Mutational analysis of a minibinder against ribosomal protein bS16

The target was the bacterial small ribosomal subunit protein bS16, with the sequence: MERIRLQRFGRCHQPFYAIVVANKKSKRDGKCIERLGYYNPFAAGSEKTINLNIERYQYWFEKGAQPSDKAKYLFKLAKKTLRTENESQ

The starting design was a 94-residue minibinder with the sequence: DEEEEREEIANIIFFLRVILDDEIEFPDEEEFMYDLNMLKASIRRFMRNNPNAALRLLRALIEELEEEEDEAKKEVIKEVIEFVEDFIRRLAHQ

The two are predicted to dock like this:
């Protein structure tokens, strides 16, 4: 069964987290099935705090992938940001 | 204005919970401490920009401590609480 979760990149001295789809049987730091985006809590300048492919997240969720609480939270934030941008146009 | 402060507090709490998440493996303690120090830097910036909201942040952190059952995670939350309390005390002694 697939999961949607956060993954910390190693030894980069950056609190940068990938949002990934991974098989439940895979090691936590092993290869992932698909990278959906990222969470950068200390983004600066033109950097985005959240970048998430909403369509691919929904695709995996509908196929039964289980998101962690953190992935769910970031999904809601990403949708809110996208909705706000569309309304401004 | 008050809603922006609540959103910033929620973002701080979320980052704290990400750092403490058992599903997230840090390569070593150095990377864990780096992220924790970045959280503290975010908190310091928040309190400098929003001194009237510092007590609200403290209350939110105390709630996180009360809800946490893991002793190791409690110690990290307590460390963050002490960081906030020290900052508030310094402002009061000016």
């Amino acid at each position: 069964m697939e999961r949607i979760r956060l993954q910390r990149f190693g030894r980069c001295h950056q609190p940068f987290y990938a949002i990934v789809v991974a098989n439940k049987k895979s090691k936590r730091d092993g290869k992932c099935i698909e990278r959906l985006g990222y969470y950068n809590p200390f983004a600066a300048g033109s950097e985005k705090t959240i970048n998430l492919n909403i369509e691919r997240y929904q695709y995996w969720f509908e196929k039964g992938a289980q998101p962690s609480d953190k992935a769910k939270y970031l999904f809601k934030l990403a949708k809110k940001t996208l909705r706000t941008e569309n309304e401004s146009q | 204005d008050e809603e922006e402060e609540r959103e910033e507090i929620a973002n701080i709490i979320f980052f704290l919970r990400v750092i403490l998440d058992d599903e997230i493996e840090f390569p070593d303690e150095e990377e864990f401490m780096y992220d924790l120090n970045m959280l503290k830097a975010s908190i310091r910036r928040f309190m400098r920009n929003n001194p009237n909201a510092a007590l609200r942040l403290l209350r939110a952190l105390i709630e996180e401590l009360e809800e946490e059952e893991d002793e190791a995670k409690k110690e990290v939350i307590k460390e963050v609480i002490e960081f906030v309390e020290d900052f508030i005390r310094r402002l009061a002694h000016q």

The site combined a largely hydrophobic surface (target Leu6, Pro15, Tyr17, Tyr39, Pro41, Phe42, Tyr73 and Leu74) with basic residues, including Arg3, Arg8, Arg11, Arg28 and Lys70. The binder met it with its first two helices and the acidic loop between them. Binding was never measured, and all structures and outcomes described here were computed predictions. Each mutant was made from, and compared with, the best design so far, termed the template.

The Phe15Trp/Asn49Arg mutant outperformed the starting template in predicted binding. In the first helix, Phe15 had rested against target Pro15 and Pro41; the larger indole kept both and reached target Phe42. Binder Asn11 also gained a hydrogen bond to target Tyr73. Position 49, in the second helix, made no lasting contact in either form, so tryptophan was the likelier contributor, although it was not tested alone. Both mutations were carried forward.

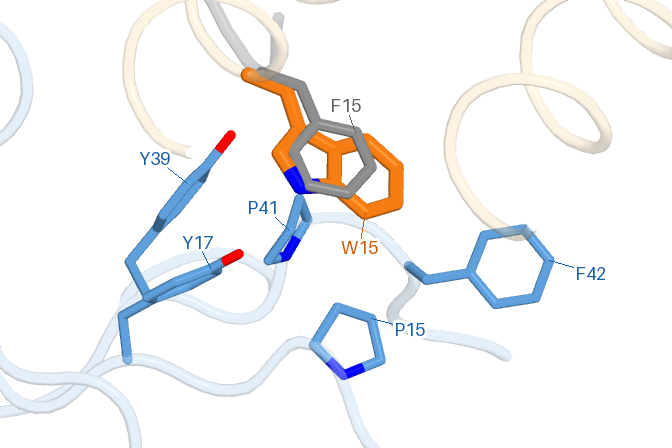
Phe15Trp, with the old side chain in gray, the new in orange, and target Pro15, Tyr17, Tyr39, Pro41 and Phe42 in blue. Only one of the repeated predictions is pictured each time, with dashes for its possible hydrogen bonds; the text follows the consensus of the predictions, so the two can differ.

With Asn11Gly and Ile24Met in place, the binder was predicted to outbind the template. Gly11, in the first helix, gave up the hydrogen bond to target Tyr73. In the loop, Met24 retained the packing of isoleucine against target Leu6 and Tyr17 and extended to Arg8, while binder Trp15 gained packing and a hydrogen bond with target Tyr17. The longer, flexible methionine may have fitted better, or glycine may have let the helix settle. Both entered the template.

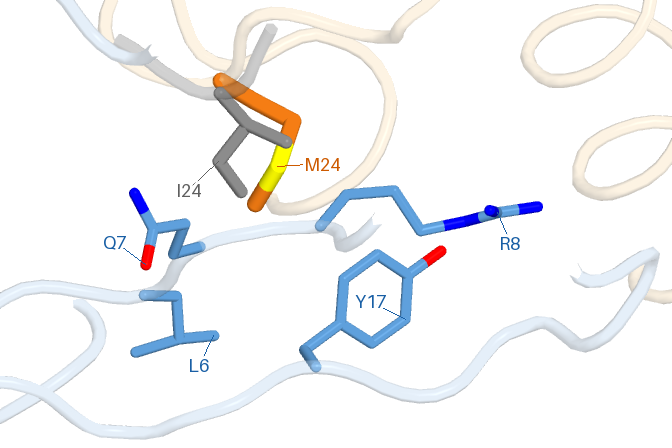
Ile24Met beside target Leu6, Gln7, Arg8 and Tyr17.

Once Asp1Ser and Lys78Arg were made, the modelled interaction was strengthened. Neither the N-terminal residue nor position 78, in the fourth helix, touched the target consistently before or after, so the contacts did not explain the gain. Both mutations were retained.

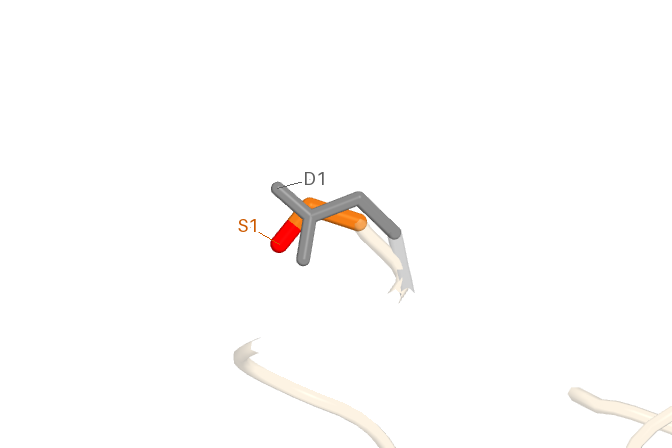
Asp1Ser, with no target residue near enough to be drawn.

The Phe26Tyr/Pro27Glu mutant was predicted to associate less readily than the template and was set aside. In the loop, Phe26 had lain against target Arg8, and Pro27 against target Gly10 and Arg11. Their replacements only grazed the target, and the salt bridge from binder Asp28 to target Arg11 disappeared. The added hydroxyl may have displaced the ring from the arginine, although removing proline could also have loosened the loop.

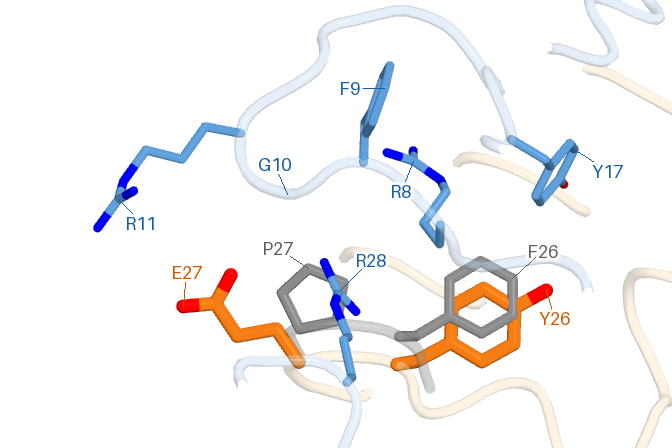
Phe26Tyr and Pro27Glu near target Arg8, Gly10, Arg11, Tyr17 and Arg28.

Glu23Asp and Asp35Tyr together appeared highly unfavorable to predicted binding, and no reliable binding arrangement emerged. In the template, loop residue Glu23 paired with target Arg3, while Asp35, in the second helix, paired with target Arg8 and hydrogen-bonded to target Tyr17. Shortening one acid and replacing the other with a bulky neutral ring plausibly disrupted these links.

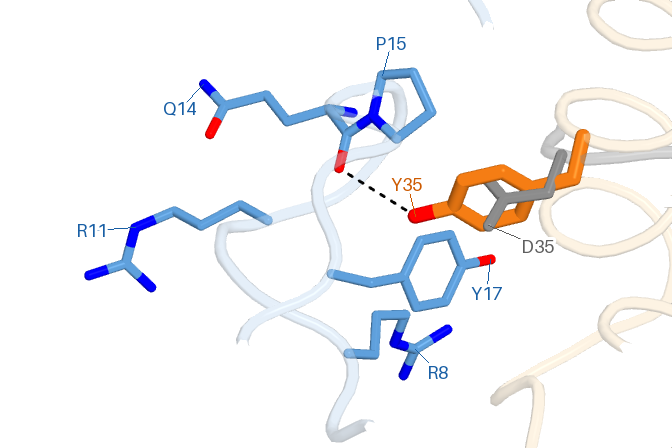
Asp35Tyr among target Arg8, Arg11, Gln14, Pro15 and Tyr17.

The Tyr34Phe/Ser42Pro mutant fell short of the template in computed binding. Phe34 still touched target His13 but, lacking a hydroxyl, could not hydrogen-bond to its backbone, and it lost target Pro15. Binder positions 42 and 45 both lost contact with target Phe42, perhaps because proline distorted the second helix. Neither mutation was kept.

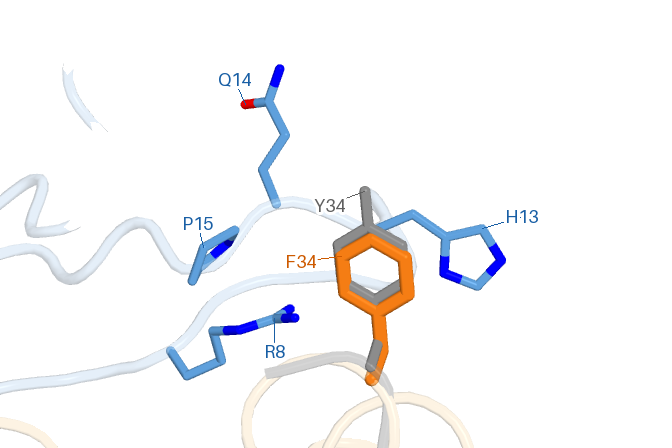
Tyr34Phe with target Arg8, His13, Gln14 and Pro15.

Carrying Met24Glu and Phe26Leu, the binder was predicted to perform far below the template and could not be placed with confidence. Both original loop residues had lain against target Arg8, with Met24 also covering target Leu6 and Tyr17. Burying a carboxylate there was probably costly, and leucine lacked the flat face that phenylalanine can offer an arginine.

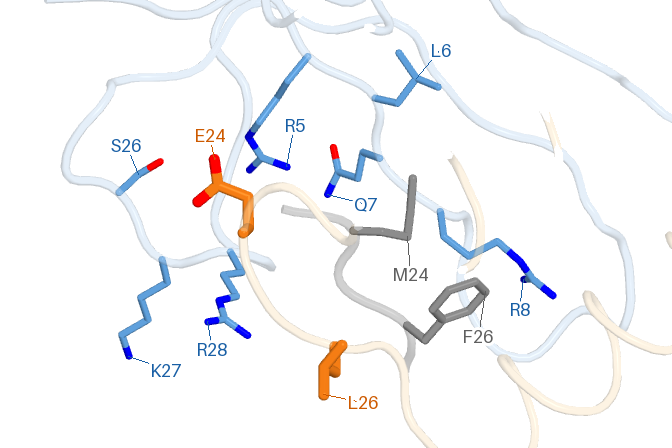
Met24Glu and Phe26Leu laid onto the earlier design's pose, near target Leu6, Arg8 and Arg28.

After Glu3Arg and Pro27Glu were introduced, the predicted interaction was essentially preserved, and the template stayed unchanged. Position 3, in the first helix, had no stable target contact either way. Glu27 exchanged proline's packing against target Gly10 and Arg11 for a salt bridge to target Arg28, which may have offset the lost pairing of binder Asp28 with target Arg11. This tolerance suggested that Phe26Tyr, alone or in combination, had caused the earlier decline.

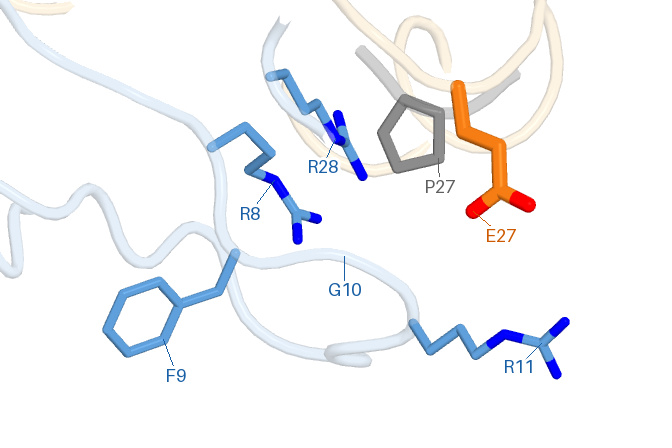
Pro27Glu near target Arg8, Gly10, Arg11 and Arg28.

The Asp21Glu/Glu23Gln mutant was expected to associate far less readily than the template, and its placement was uncertain. Loop residues Asp21 and Glu23 had formed salt bridges with target Lys70 and Arg3, respectively. Glutamine removed one charge and glutamate moved the other outward by a methylene group, so both pairings may have suffered.

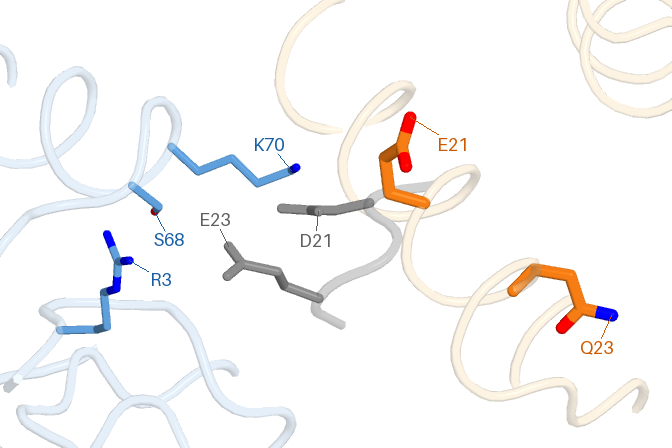
Asp21Glu and Glu23Gln with target Arg3, Ser68 and Lys70.

Asp21Glu combined with Glu30Thr also seemed very unfavorable to modelled binding, yielding no dependable complex. Glu30, in the second helix, had hydrogen-bonded to target His13, which the shorter threonine might not reach. The recurrence of Asp21Glu suggested that side-chain length mattered opposite target Lys70, although that mutation was never isolated.

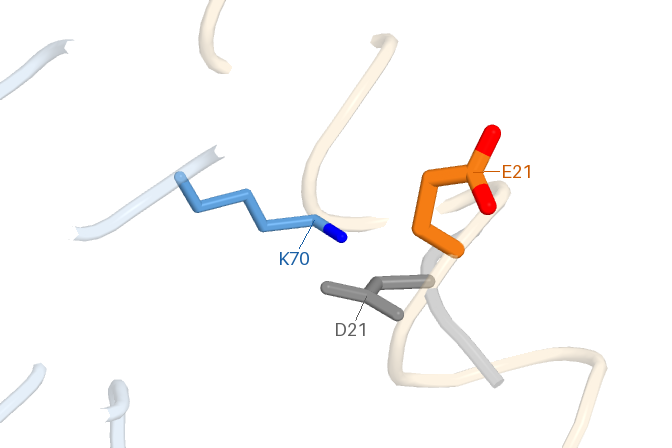
Asp21Glu beside target Lys70.

Predicted binding of the Val18Arg/Glu31Tyr mutant lagged far behind that of the template, with no trustworthy pose. Val18, in the first helix, had nestled against target Leu6 and Tyr17, a setting probably ill suited to a long cation. Glu31, in the second, had paired with target Arg8 and hydrogen-bonded to the backbone and side chain of target His13, a network that tyrosine was unlikely to reproduce.

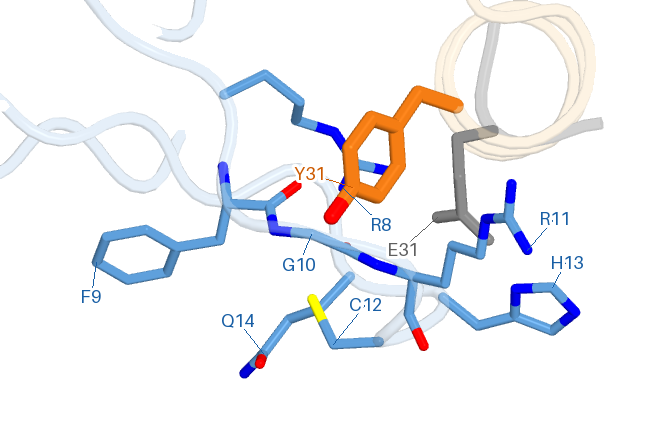
Glu31Tyr laid onto the earlier design's pose, beside target Arg8 through Gln14.

With Glu25Tyr and Glu30Tyr in place, the binder was predicted to underperform the template. Loop residue Glu25 had touched target Lys27 and hydrogen-bonded to the backbone of target Arg28, whereas Tyr25 simply leaned on target Arg28 and Asp29. Tyr30 kept contact with target His13 without the hydrogen bond, and binder Glu31 lost part of its hold on that histidine. Aromatic packing apparently did not make up for the polar contacts.

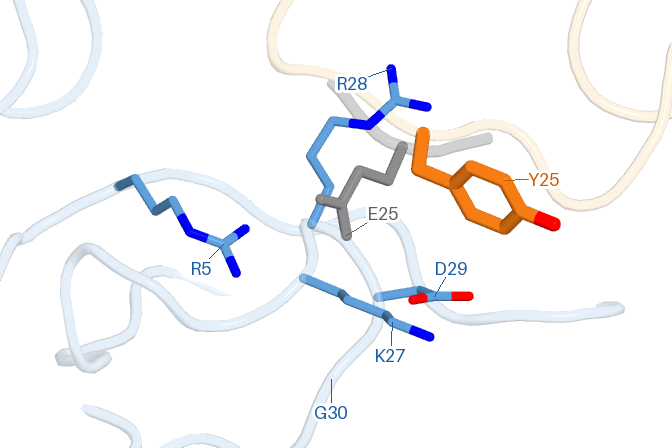
Glu25Tyr near target Arg5, Lys27, Arg28 and Asp29.

Once Phe14Val and Asp35Trp were made, the computed interaction was severely undermined, leaving no credible docking arrangement. Phe14, in the first helix, had spanned target Tyr39, Lys70, Tyr73 and Leu74, a patch probably too broad for valine. Tryptophan, like tyrosine before it, put bulk in place of the charge facing target Arg8.

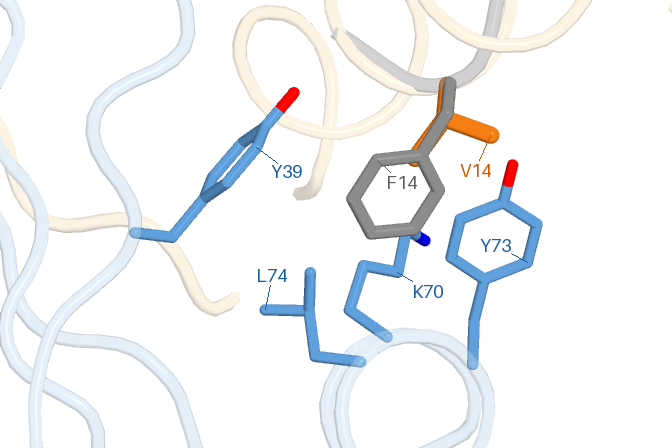
Phe14Val laid onto the earlier design's pose, with target Tyr39, Lys70, Tyr73 and Leu74.

The Glu25Gln/Phe26Val mutant was predicted to associate much less readily than the template. Locally, Gln25 hydrogen-bonded through its own backbone to target Arg28, and Val26 still met target Arg8. Further away, binder Trp15 lost its hydrogen bond to target Tyr17, Val18 its packing with target Leu6, and Glu23 its salt bridge to target Arg3. The altered loop may therefore have shifted the wider interface.

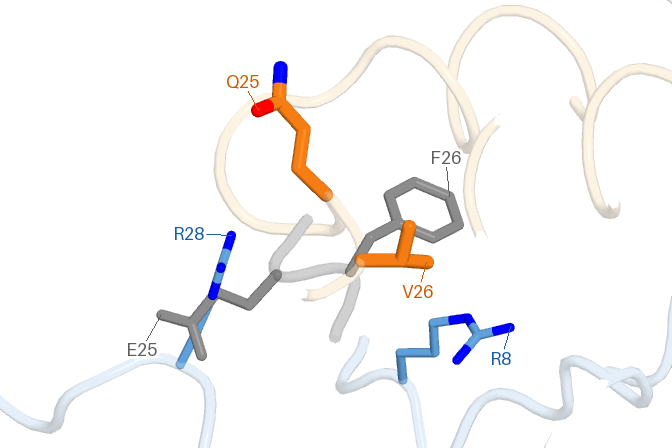
Glu25Gln and Phe26Val near target Arg8 and Arg28, with the old binder laid onto the new pose.

Trp15Leu and Asp28Trp, when placed in the template, appeared strongly detrimental to predicted binding. Leu15 still reached target Tyr17, Pro41 and Phe42, but lost target Pro15 and the hydrogen bond to Tyr17. In the loop, Trp28 found no stable partner to replace the salt bridge with target Arg11. That bridge had been dispensable in the Glu3Arg/Pro27Glu mutant, which tentatively implicated the missing indole at position 15.

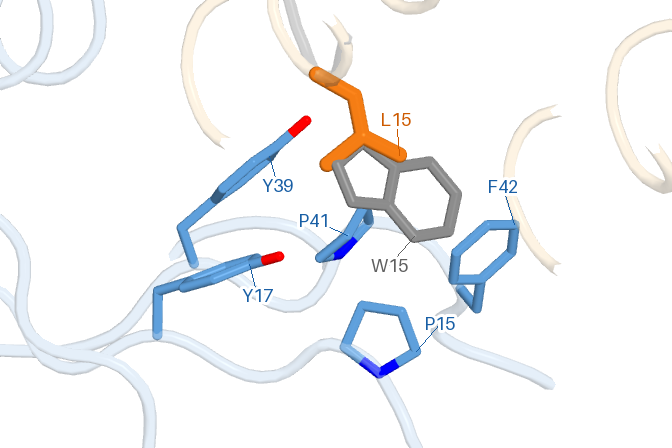
Trp15Leu among target Pro15, Tyr17, Tyr39, Pro41 and Phe42.

The Phe14Leu/Tyr34Phe mutant greatly underperformed the template in modelled binding. Leu14 kept target Tyr39, Tyr73 and Leu74 but lost target Lys70, whose salt bridge to binder Asp21 also vanished. The phenyl ring may have helped to position that lysine. Phe34 again lacked the hydrogen bond to the backbone of target His13, so either mutation could have contributed.

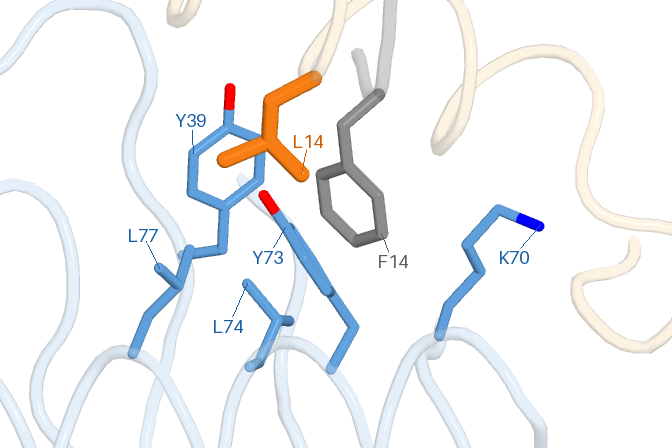
Phe14Leu with target Tyr39, Lys70, Tyr73, Leu74 and Leu77.

The best design was the third mutant, which carried Asp1Ser, Asn11Gly, Phe15Trp, Ile24Met, Asn49Arg and Lys78Arg. It had a confidently modelled interface and was predicted to bind far better than the starting design. Its sequence was: SEEEEREEIAGIIFWLRVILDDEMEFPDEEEFMYDLNMLKASIRRFMRRNPNAALRLLRALIEELEEEEDEAKKEVIREVIEFVEDFIRRLAHQ

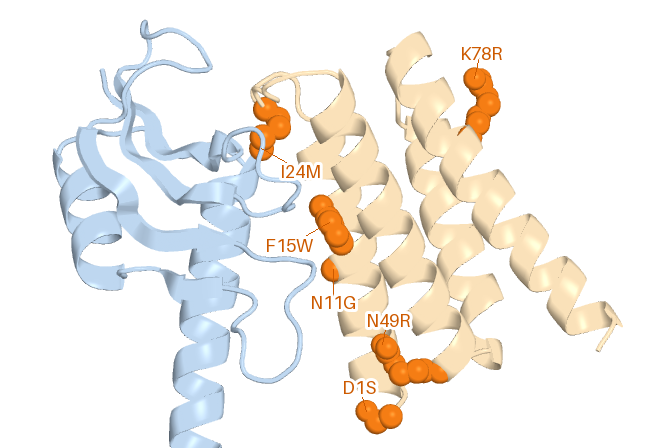
The final complex, with the target in pale blue, the binder in pale orange, and side chains differing from the start as orange spheres.

Because mutations came in pairs, preferences at single positions remained inferences. The predictions favored large aromatics on the binder's first helix, with Phe14 against target Tyr39, Lys70, Tyr73 and Leu74, and Trp15 against target Pro15, Tyr17, Pro41 and Phe42. They also favored nonpolar Val18 and Met24 over target Leu6 and Tyr17, and Phe26 against target Arg8. Around this core, the preferred binder directed Asp21 to target Lys70, Glu23 to target Arg3, and Glu31 and Asp35 to target Arg8, while Glu30, Glu31 and Tyr34 hydrogen-bonded to target His13.

Binder position 27 appeared to tolerate glutamate. The predictions disfavored mutants that shrank the core aromatics, put charges into the hydrophobic patch, resized or neutralized the anchoring acids, removed the Tyr34 hydroxyl, or placed proline in the second helix.